# A minibinder against a bacterial heme-binding protein

The starting design is a helical minibinder of 63 residues that rests its third and fourth helices against a bacterial heme-binding protein.

Target sequence: MKTTLGSGVKQSVRTLATITLFSIFGFSHSAHAEDKPTTPAATPQLTLELAQKIAMSTLQQCRQEGYAVSVAVVDRSGLLITQVRNPAAGPHTIGSSLGKAFTSASMGQPTARLANAIAENPALNGMRDMDSRMVILAGGLPIVIDGQRVGGIGVGGAPGGNLDEACAMHGLQQIGAK

Starting design: PDEILEELGLDPDELDPFFWRDVVEYTLEQNPKYSAKDTAALMELVPDMDADALAFFFRGFFK

The predicted pose of the binder on its target:
């Protein structure tokens, strides 16, 4: 119901204001949300060494399956850390692996899930145009370490995006990521 | 999209993903371009998104 949801946004604002009044009234001892505003989120960094291990494990897994791929690993901001290409992988896989990595890092979801959402509801096709770096094709996964998203991985070159994704999943599993 | 946040007096740096989920859903419902089916489809994507991903989606999708 739109009115309820519209009221929900306004009521959420009223609820936040109530929480604010509660914070003003009672939590001077440390609950000025010292845990909230002054403690930066402890986001693990995706080091170059870890990114390279993920990328090479992914590429090696795809190679063992008979696929020549490119693999890109980006940080939480979607900036490239490392990319590796089997020289037999098509040149388009450089852009597609990077775009899938950027997309999964930025959206926090597998690119296959985004692609399926568009296929089921074409009105969502505008997601492809949110940022010029987006590539919404299967083969991208967010990188999650200790419950925190630290980046994204993208793979291009297997004979289907589900196979690209499977290689990426294997590479993530080698380092205990998801 | 920043205009929507300003008009509603909402904090663009909010860290609570439920806040952003409500903002996204409200924005979809107010836009006549999107049907209830479109809103439901988009809202199926959001439960696993943190506040940063939701803010990125909000700002990019509602340009």
């Amino acid at each position: 119901m739109k009115t309820t949801l519209g009221s929900g946004v306004k009521q959420s604002v009223r609820t936040l204001a109530t929480i604010t009044l509660f914070s003003i009234f009672g939590f001077s001892h440390s609950a000025h949300a010292e845990d909230k505003p002054t403690t930066p989120a402890a986001t693990p960094q995706l080091t170059l060494e870890l990114a390279q291990k993920i990328a090479m494990s992914t590429l090696q897994q795809c190679r063992q399956e008979g696929y020549a791929v490119s693999v890109a690993v980006v940080d939480r901001s979607g900036l490239l850390i490392t990319q590796v290409r089997n020289p037999a992988a098509g040149p388009h896989t450089i852009g597609s692996s990077l775009g899938k990595a950027f997309t999964s890092a930025s959206m926090g979801q597998p690119t296959a899930r985004l692609a399926n959402a568009i296929a089921e509801n074409p009105a969502l096709n505008g997601m492809r145009d949110m940022d010029s770096r987006m590539v919404i094709l299967a083969g991208g996964l967010p990188i999650v370490i200790d419950g925190q998203r630290v980046g994204g991985i993208g793979v291009g070159g297997a004979p289907g995006g589900n196979l690209d994704e499977a290689c990426a999943m294997h590479g993530l599993q080698q380092i205990g990521a998801k | 999209p920043d205009e929507i946040l300003e008009e509603l007096g909402l904090d663009p740096d909010e860290l609570d993903p439920f806040f952003w989920r409500d903002v996204v859903e409200y924005t979809l419902e107010q836009n006549p371009k999107y049907s209830a089916k479109d809103t439901a489809a988009l809202m199926e994507l959001v439960p696993d998104m943190d506040a940063d991903a939701l803010a990125f989606f909000f700002r990019g999708f509602f340009k």

The binder's Leu45, Ala53, Phe56, Phe57 and Phe61 cover a nonpolar patch built around the target's Met107, Met127 and Met130. At the edge, the binder's Asp48, Asp50 and Asp52 form salt bridges with target arginines. All structures and changes in binding described here are computational predictions, not experimental observations. Each mutant is made from the running best and compared with it, and every substitution is in the binder.

## The central patch and the helices around it

The first mutant has isoleucine in place of Leu8, a first-helix residue that grazes the target's Val9. It ranks far lower, and no reliable binding pose emerges. Isoleucine branches close to the backbone and may suit this helix poorly, but so light a contact hardly explains the loss.

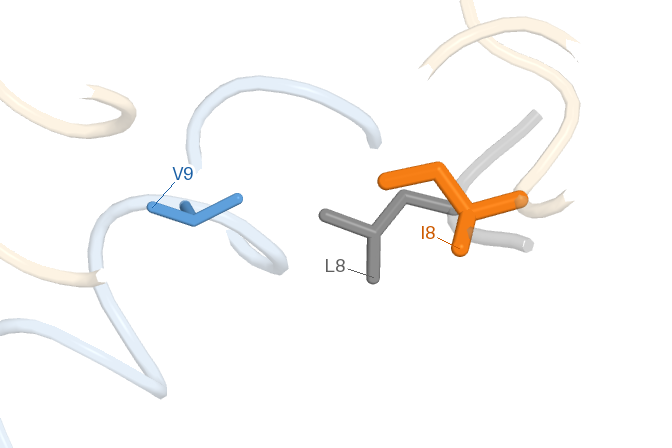
Isoleucine in place of Leu8, overlaid on the earlier pose near target Val9, with the old side chain gray, the new one orange and the target blue. In every panel, a dashed line is a polar contact in that particular model; the description keeps to bonds found in a majority of the models.

Tyrosine goes in place of Phe56, which reaches from the fourth helix to the target's Phe102, Ser106, Met107, Met130, Asp131 and Met134. This mutant is predicted to bind far worse. Its placement is uncertain, but the enclosed site probably has little room for an added hydroxyl, which is also costly to remove from water.

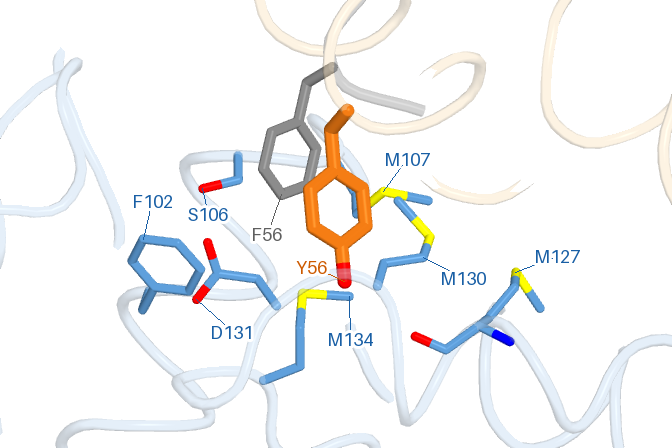
Tyrosine in place of Phe56, overlaid on the earlier pose among target Phe102, Met107, Met130 and Met134.

Isoleucine in place of Val24 changes a second-helix position with no lasting target contact. The mutant ranks higher and becomes the running best. The pose shifts, yet Ile24 also stays clear of the target, so the extra carbon may act through the binder's own packing.

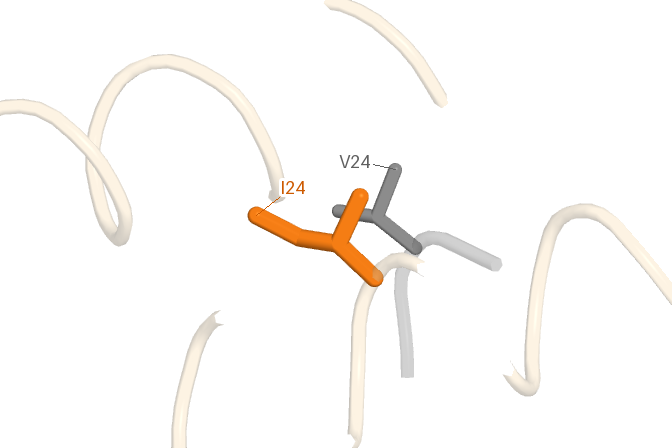
Isoleucine in place of Val24, with no target residue near enough to show.

Next comes alanine in place of Gly60, which lightly brushes the target's Met130. The result is expected to be a weaker binder. Ala60 settles against Met130, and the binder's Phe19 reaches target Leu16. In the shifted pose, however, the binder's Phe56 leaves Met130, its Phe61 leaves target Gly126, and its Lys63 loses a hydrogen bond to the backbone of target Asp129. The methyl group appears to displace more useful contacts.

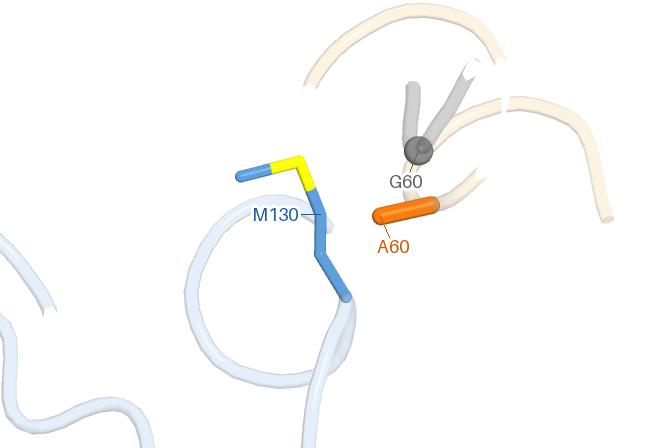
Alanine in place of Gly60, beside target Met130.

A double mutant has isoleucine in place of both Leu42, which lies against target Leu124, and Phe56 in the central patch. It ranks lower. Ile42 still meets Leu124, but Ile56 retains only target Ser106, and the pose moves. Loss of the broad aromatic ring is the likelier cause, although the two substitutions are not tested separately.

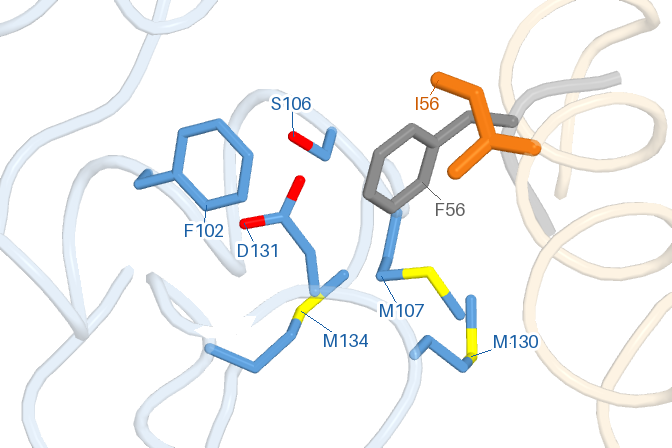
Isoleucine in place of Phe56, with target Phe102, Ser106, Met107 and Met130.

Proline is put in place of Ala53, which nestles against target Met107. Predicted binding is far worse, with no dependable pose. Proline lacks a backbone amide hydrogen and adds a rigid ring, either of which could disturb the fourth helix where it approaches the target.

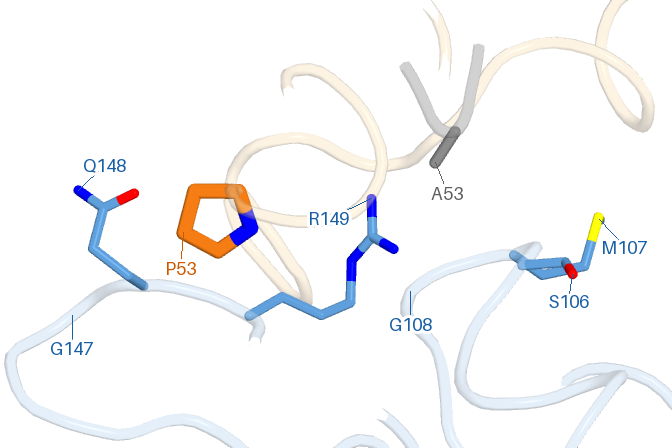
Proline in place of Ala53, overlaid on the earlier pose near target Ser106, Met107 and Arg149.

## The outer surface and the rim of the patch

Phenylalanine in place of Gly9 alters a binder loop that has no regular contact with the target. The mutant ranks far lower and cannot be placed with confidence. Glycine allows backbone angles that other residues resist, and the turn after the first helix may need them.

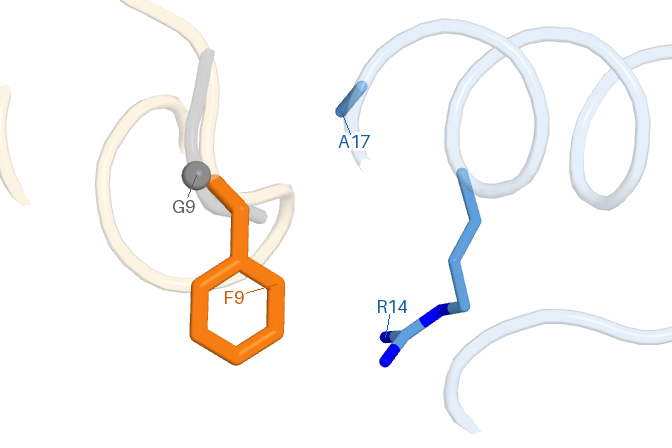
Phenylalanine in place of Gly9, overlaid on the earlier pose near target Arg14 and Ala17.

In the second helix, aspartate goes in place of Phe19, which has no steady partner on the target. This mutant is predicted to bind better and becomes the running best, carrying Ile24 with it. The pose shifts, and Asp19 only skims target Leu16, too little to explain the gain. Aspartate often favors the start of a helix, and here it may also replace an exposed greasy group.

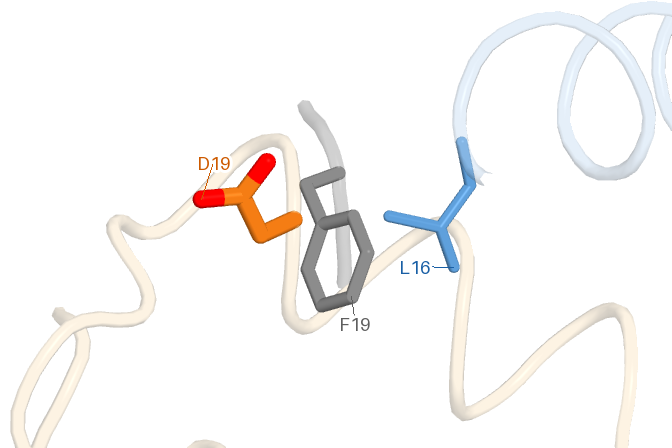
Aspartate in place of Phe19, near target Leu16.

Tyrosine in place of Phe61 modifies the ring lying across the target's Gly126, Met127 and Met130. A weaker binder is expected. Tyr61 keeps these partners, but the pose moves and the binder's Asp38 loses its hydrogen bond to target Asn121. Accommodating the hydroxyl may tilt the binder enough to disturb a distant contact.

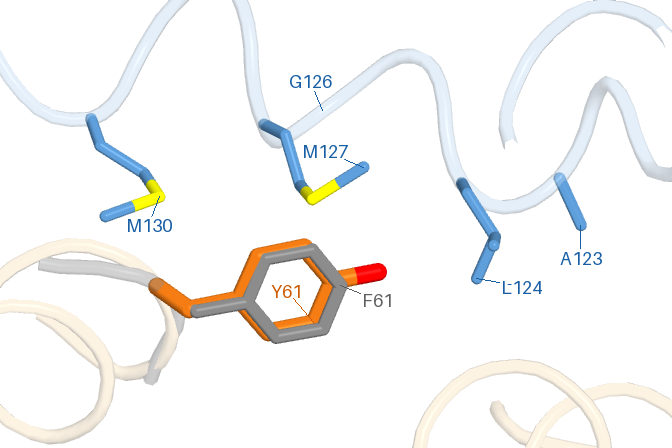
Tyrosine in place of Phe61, against target Gly126, Met127 and Met130.

The next substitution is isoleucine in place of Thr39, a third-helix residue with no persistent target contact. The mutant ranks far lower, and its pose is unresolved. Contacts offer no explanation, though a larger, nonpolar side chain might upset the binder's fold.

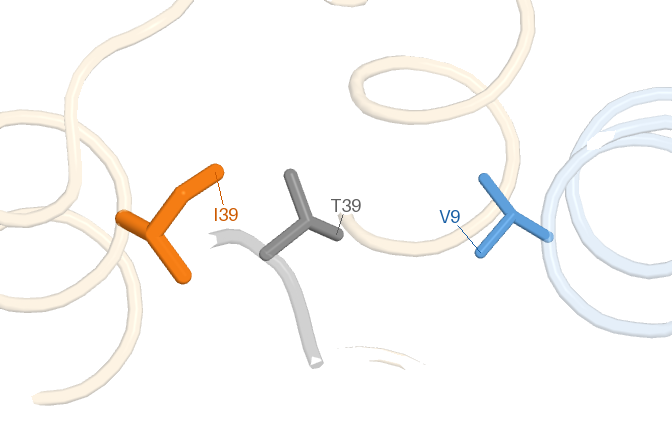
Isoleucine in place of Thr39, overlaid on the earlier pose near target Val9.

Glutamine in place of Tyr26 is paired with phenylalanine in place of Asp48. Tyr26, in the second helix, has no stable target contact, while the loop residue Asp48 forms a salt bridge with target Arg113. The pair is predicted to bind far worse, with no trustworthy pose. A bulky ring may suit this polar loop badly, or the fold may miss the tyrosine, but neither effect is isolated.

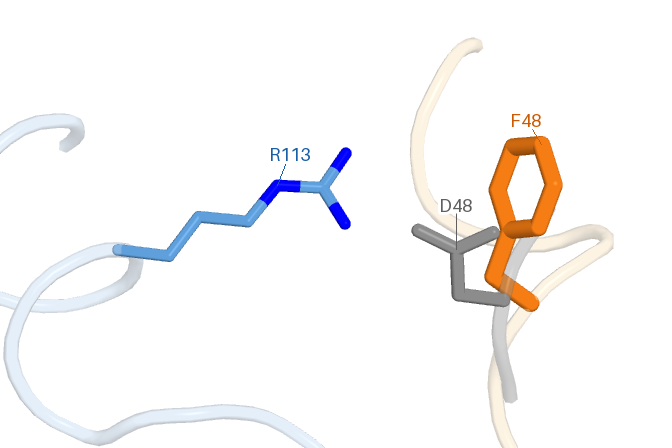
Phenylalanine in place of Asp48, overlaid on the earlier pose beside target Arg113.

Another pair puts aspartate in place of Phe18 and alanine in place of Leu28, two second-helix residues that do not steadily engage the target. The mutant ranks higher, and both substitutions join the running best. Neither new residue gains a lasting contact, but the pose shifts: the binder's Phe61 now also reaches target Leu124, while its Asp48 gives up the salt bridge to target Arg113. That bridge therefore seems dispensable. Trimming unused nonpolar surface may help, although the share of each substitution is unknown.

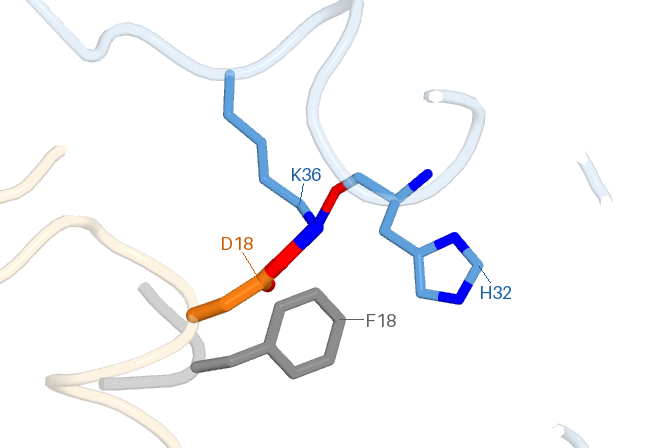
Aspartate in place of Phe18, with target His32 and Lys36.

Threonine goes in place of Tyr26, which in the running best just reaches target Leu5. The mutant ranks about the same and is not kept. Thr26 loses that faint contact, suggesting that the ring contributes little here.

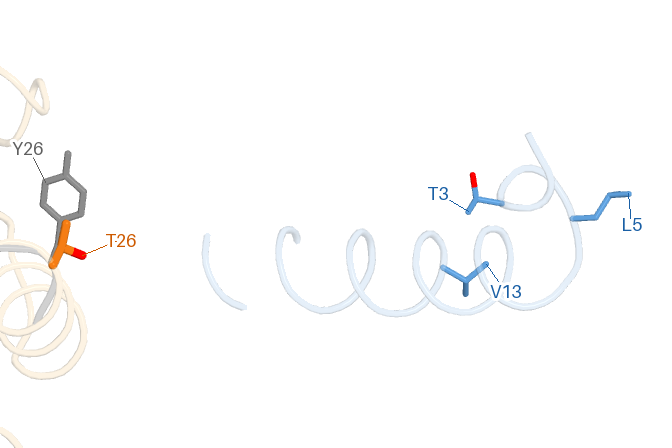
Threonine in place of Tyr26, near target Thr3, Leu5 and Val13.

## The contact helices and their flanks

Arginine in place of Glu7 accompanies lysine in place of Ala53. Glu7, in the first helix, grazes target Leu5, and Ala53 sits against target Met107. The combination is expected to be a far weaker binder, and no clear pose is found. Crowding at position 53 would fit both this result and the proline mutant, but the charge reversal at position 7 may also contribute.

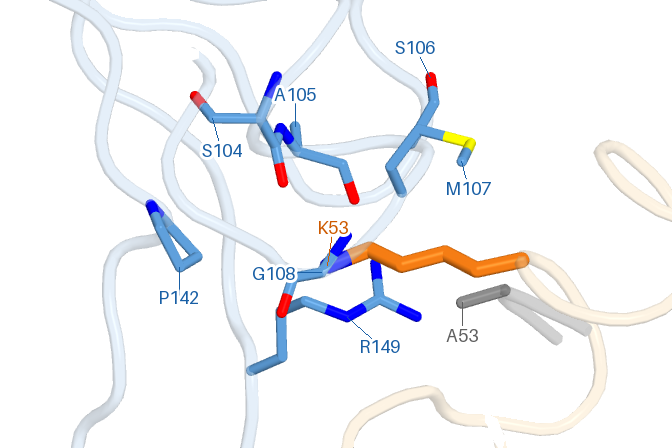
Lysine in place of Ala53, overlaid on the earlier pose near target Ser106, Met107 and Arg149.

In the third helix, proline is put in place of Asp38, which hydrogen bonds to target Asn121 and leans on target Ala123. The mutant ranks far lower. Pro38 still meets Ala123 in a shifted pose, but the hydrogen bond is gone. Both that loss and proline's constraint on the backbone are plausible causes.

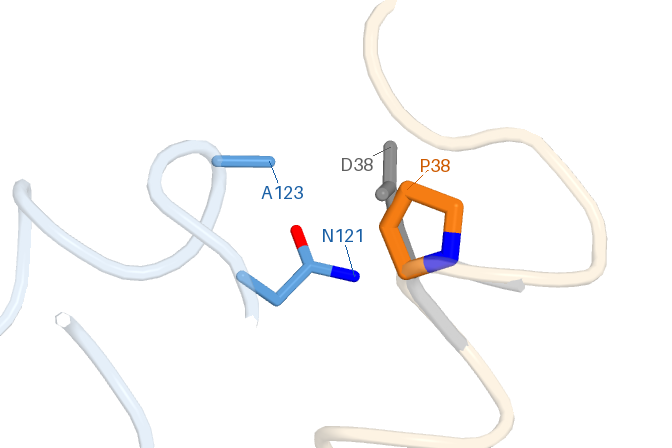
Proline in place of Asp38 near target Asn121 and Ala123, with the earlier binder overlaid on the new pose.

Threonine in place of Phe61 changes the residue now spanning the target's Leu124, Gly126, Met127 and Met130. This mutant is predicted to bind far worse. Thr61 keeps only a glancing contact with Met130, and the return of the binder's Asp48 salt bridge in the altered pose does not compensate. A short, polar side chain probably leaves this nonpolar surface uncovered.

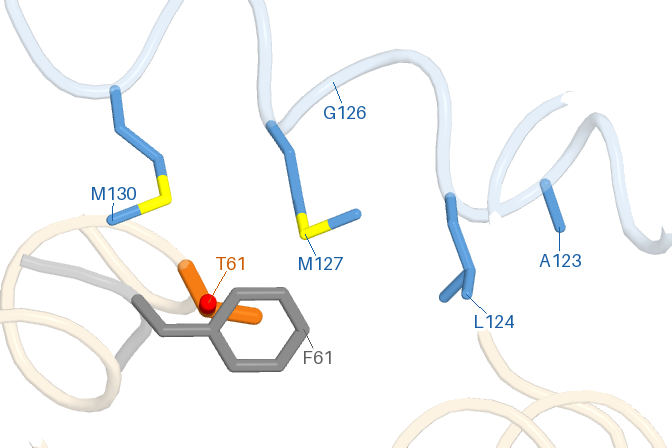
Threonine in place of Phe61, with target Leu124, Gly126, Met127 and Met130.

Tryptophan goes in place of Asp22, a second-helix residue in faint contact with target Val13. Predicted binding is essentially unchanged, and the running best stands. The pose shifts and Trp22 merely brushes target Gly8, so the large ring apparently finds no pocket to fill.

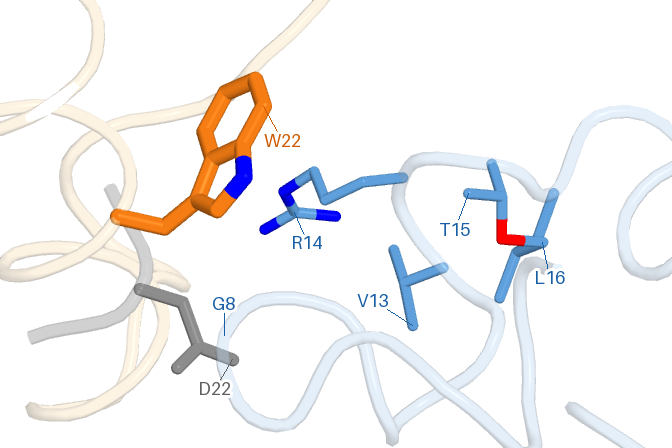
Tryptophan in place of Asp22, near target Gly8 and Val13.

Tyrosine in place of Phe57 alters the ring that rests on the target's Met107, Met127 and Met130. The mutant ranks about level with the running best and is not carried forward. Tyr57 keeps the same partners, and contacts added elsewhere, including the binder's Asp48 salt bridge, bring no net gain. The hydroxyl presumably finds room here, perhaps by facing water.

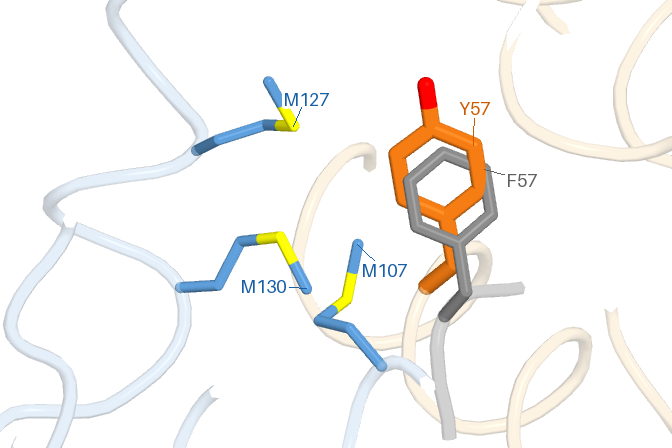
Tyrosine in place of Phe57, against target Met107, Met127 and Met130.

## The interface as a whole

The best design overall carries Asp18, Asp19, Ile24 and Ala28. It is predicted to bind far better than the start, with a confidently modelled interface.

Final design: PDEILEELGLDPDELDPDDWRDVIEYTAEQNPKYSAKDTAALMELVPDMDADALAFFFRGFFK

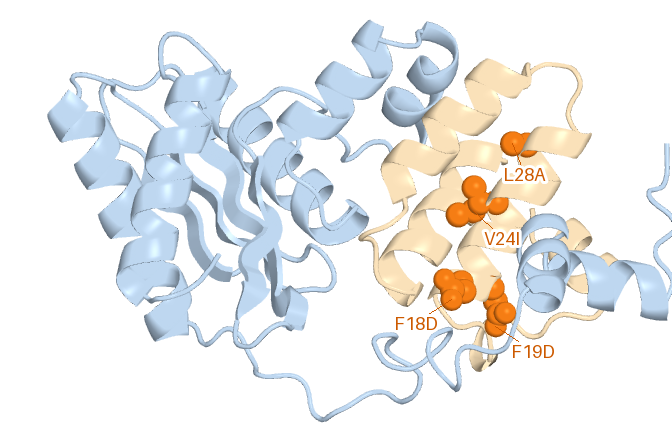
The final complex, with the target pale blue, the binder pale orange and the side chains that differ from the start as orange spheres.

The predictions favor a binder that covers the target's methionine-rich patch with closely fitted nonpolar groups. On the binder, this means phenylalanine at 56 and 61, phenylalanine or tyrosine at 57, glycine at 60 and probably a small residue such as alanine at 53, supported by Leu42, Leu45 and Met49. At the rim, the binder's Asp38 hydrogen bonds to target Asn121, its Asp50 pairs with target Arg76 and Arg149, and its Asp52 also pairs with Arg76.

The predicted gains all come from the second helix, outside the main contact surface, where the favored combination is isoleucine at 24 with less nonpolar bulk at 18, 19 and 28. The predictions disfavor adding a hydroxyl to the rings at 56 and 61 or shrinking them, putting proline at 38 or 53, placing isoleucine at 8 or 39, and replacing the loop glycine at 9 with a bulky ring.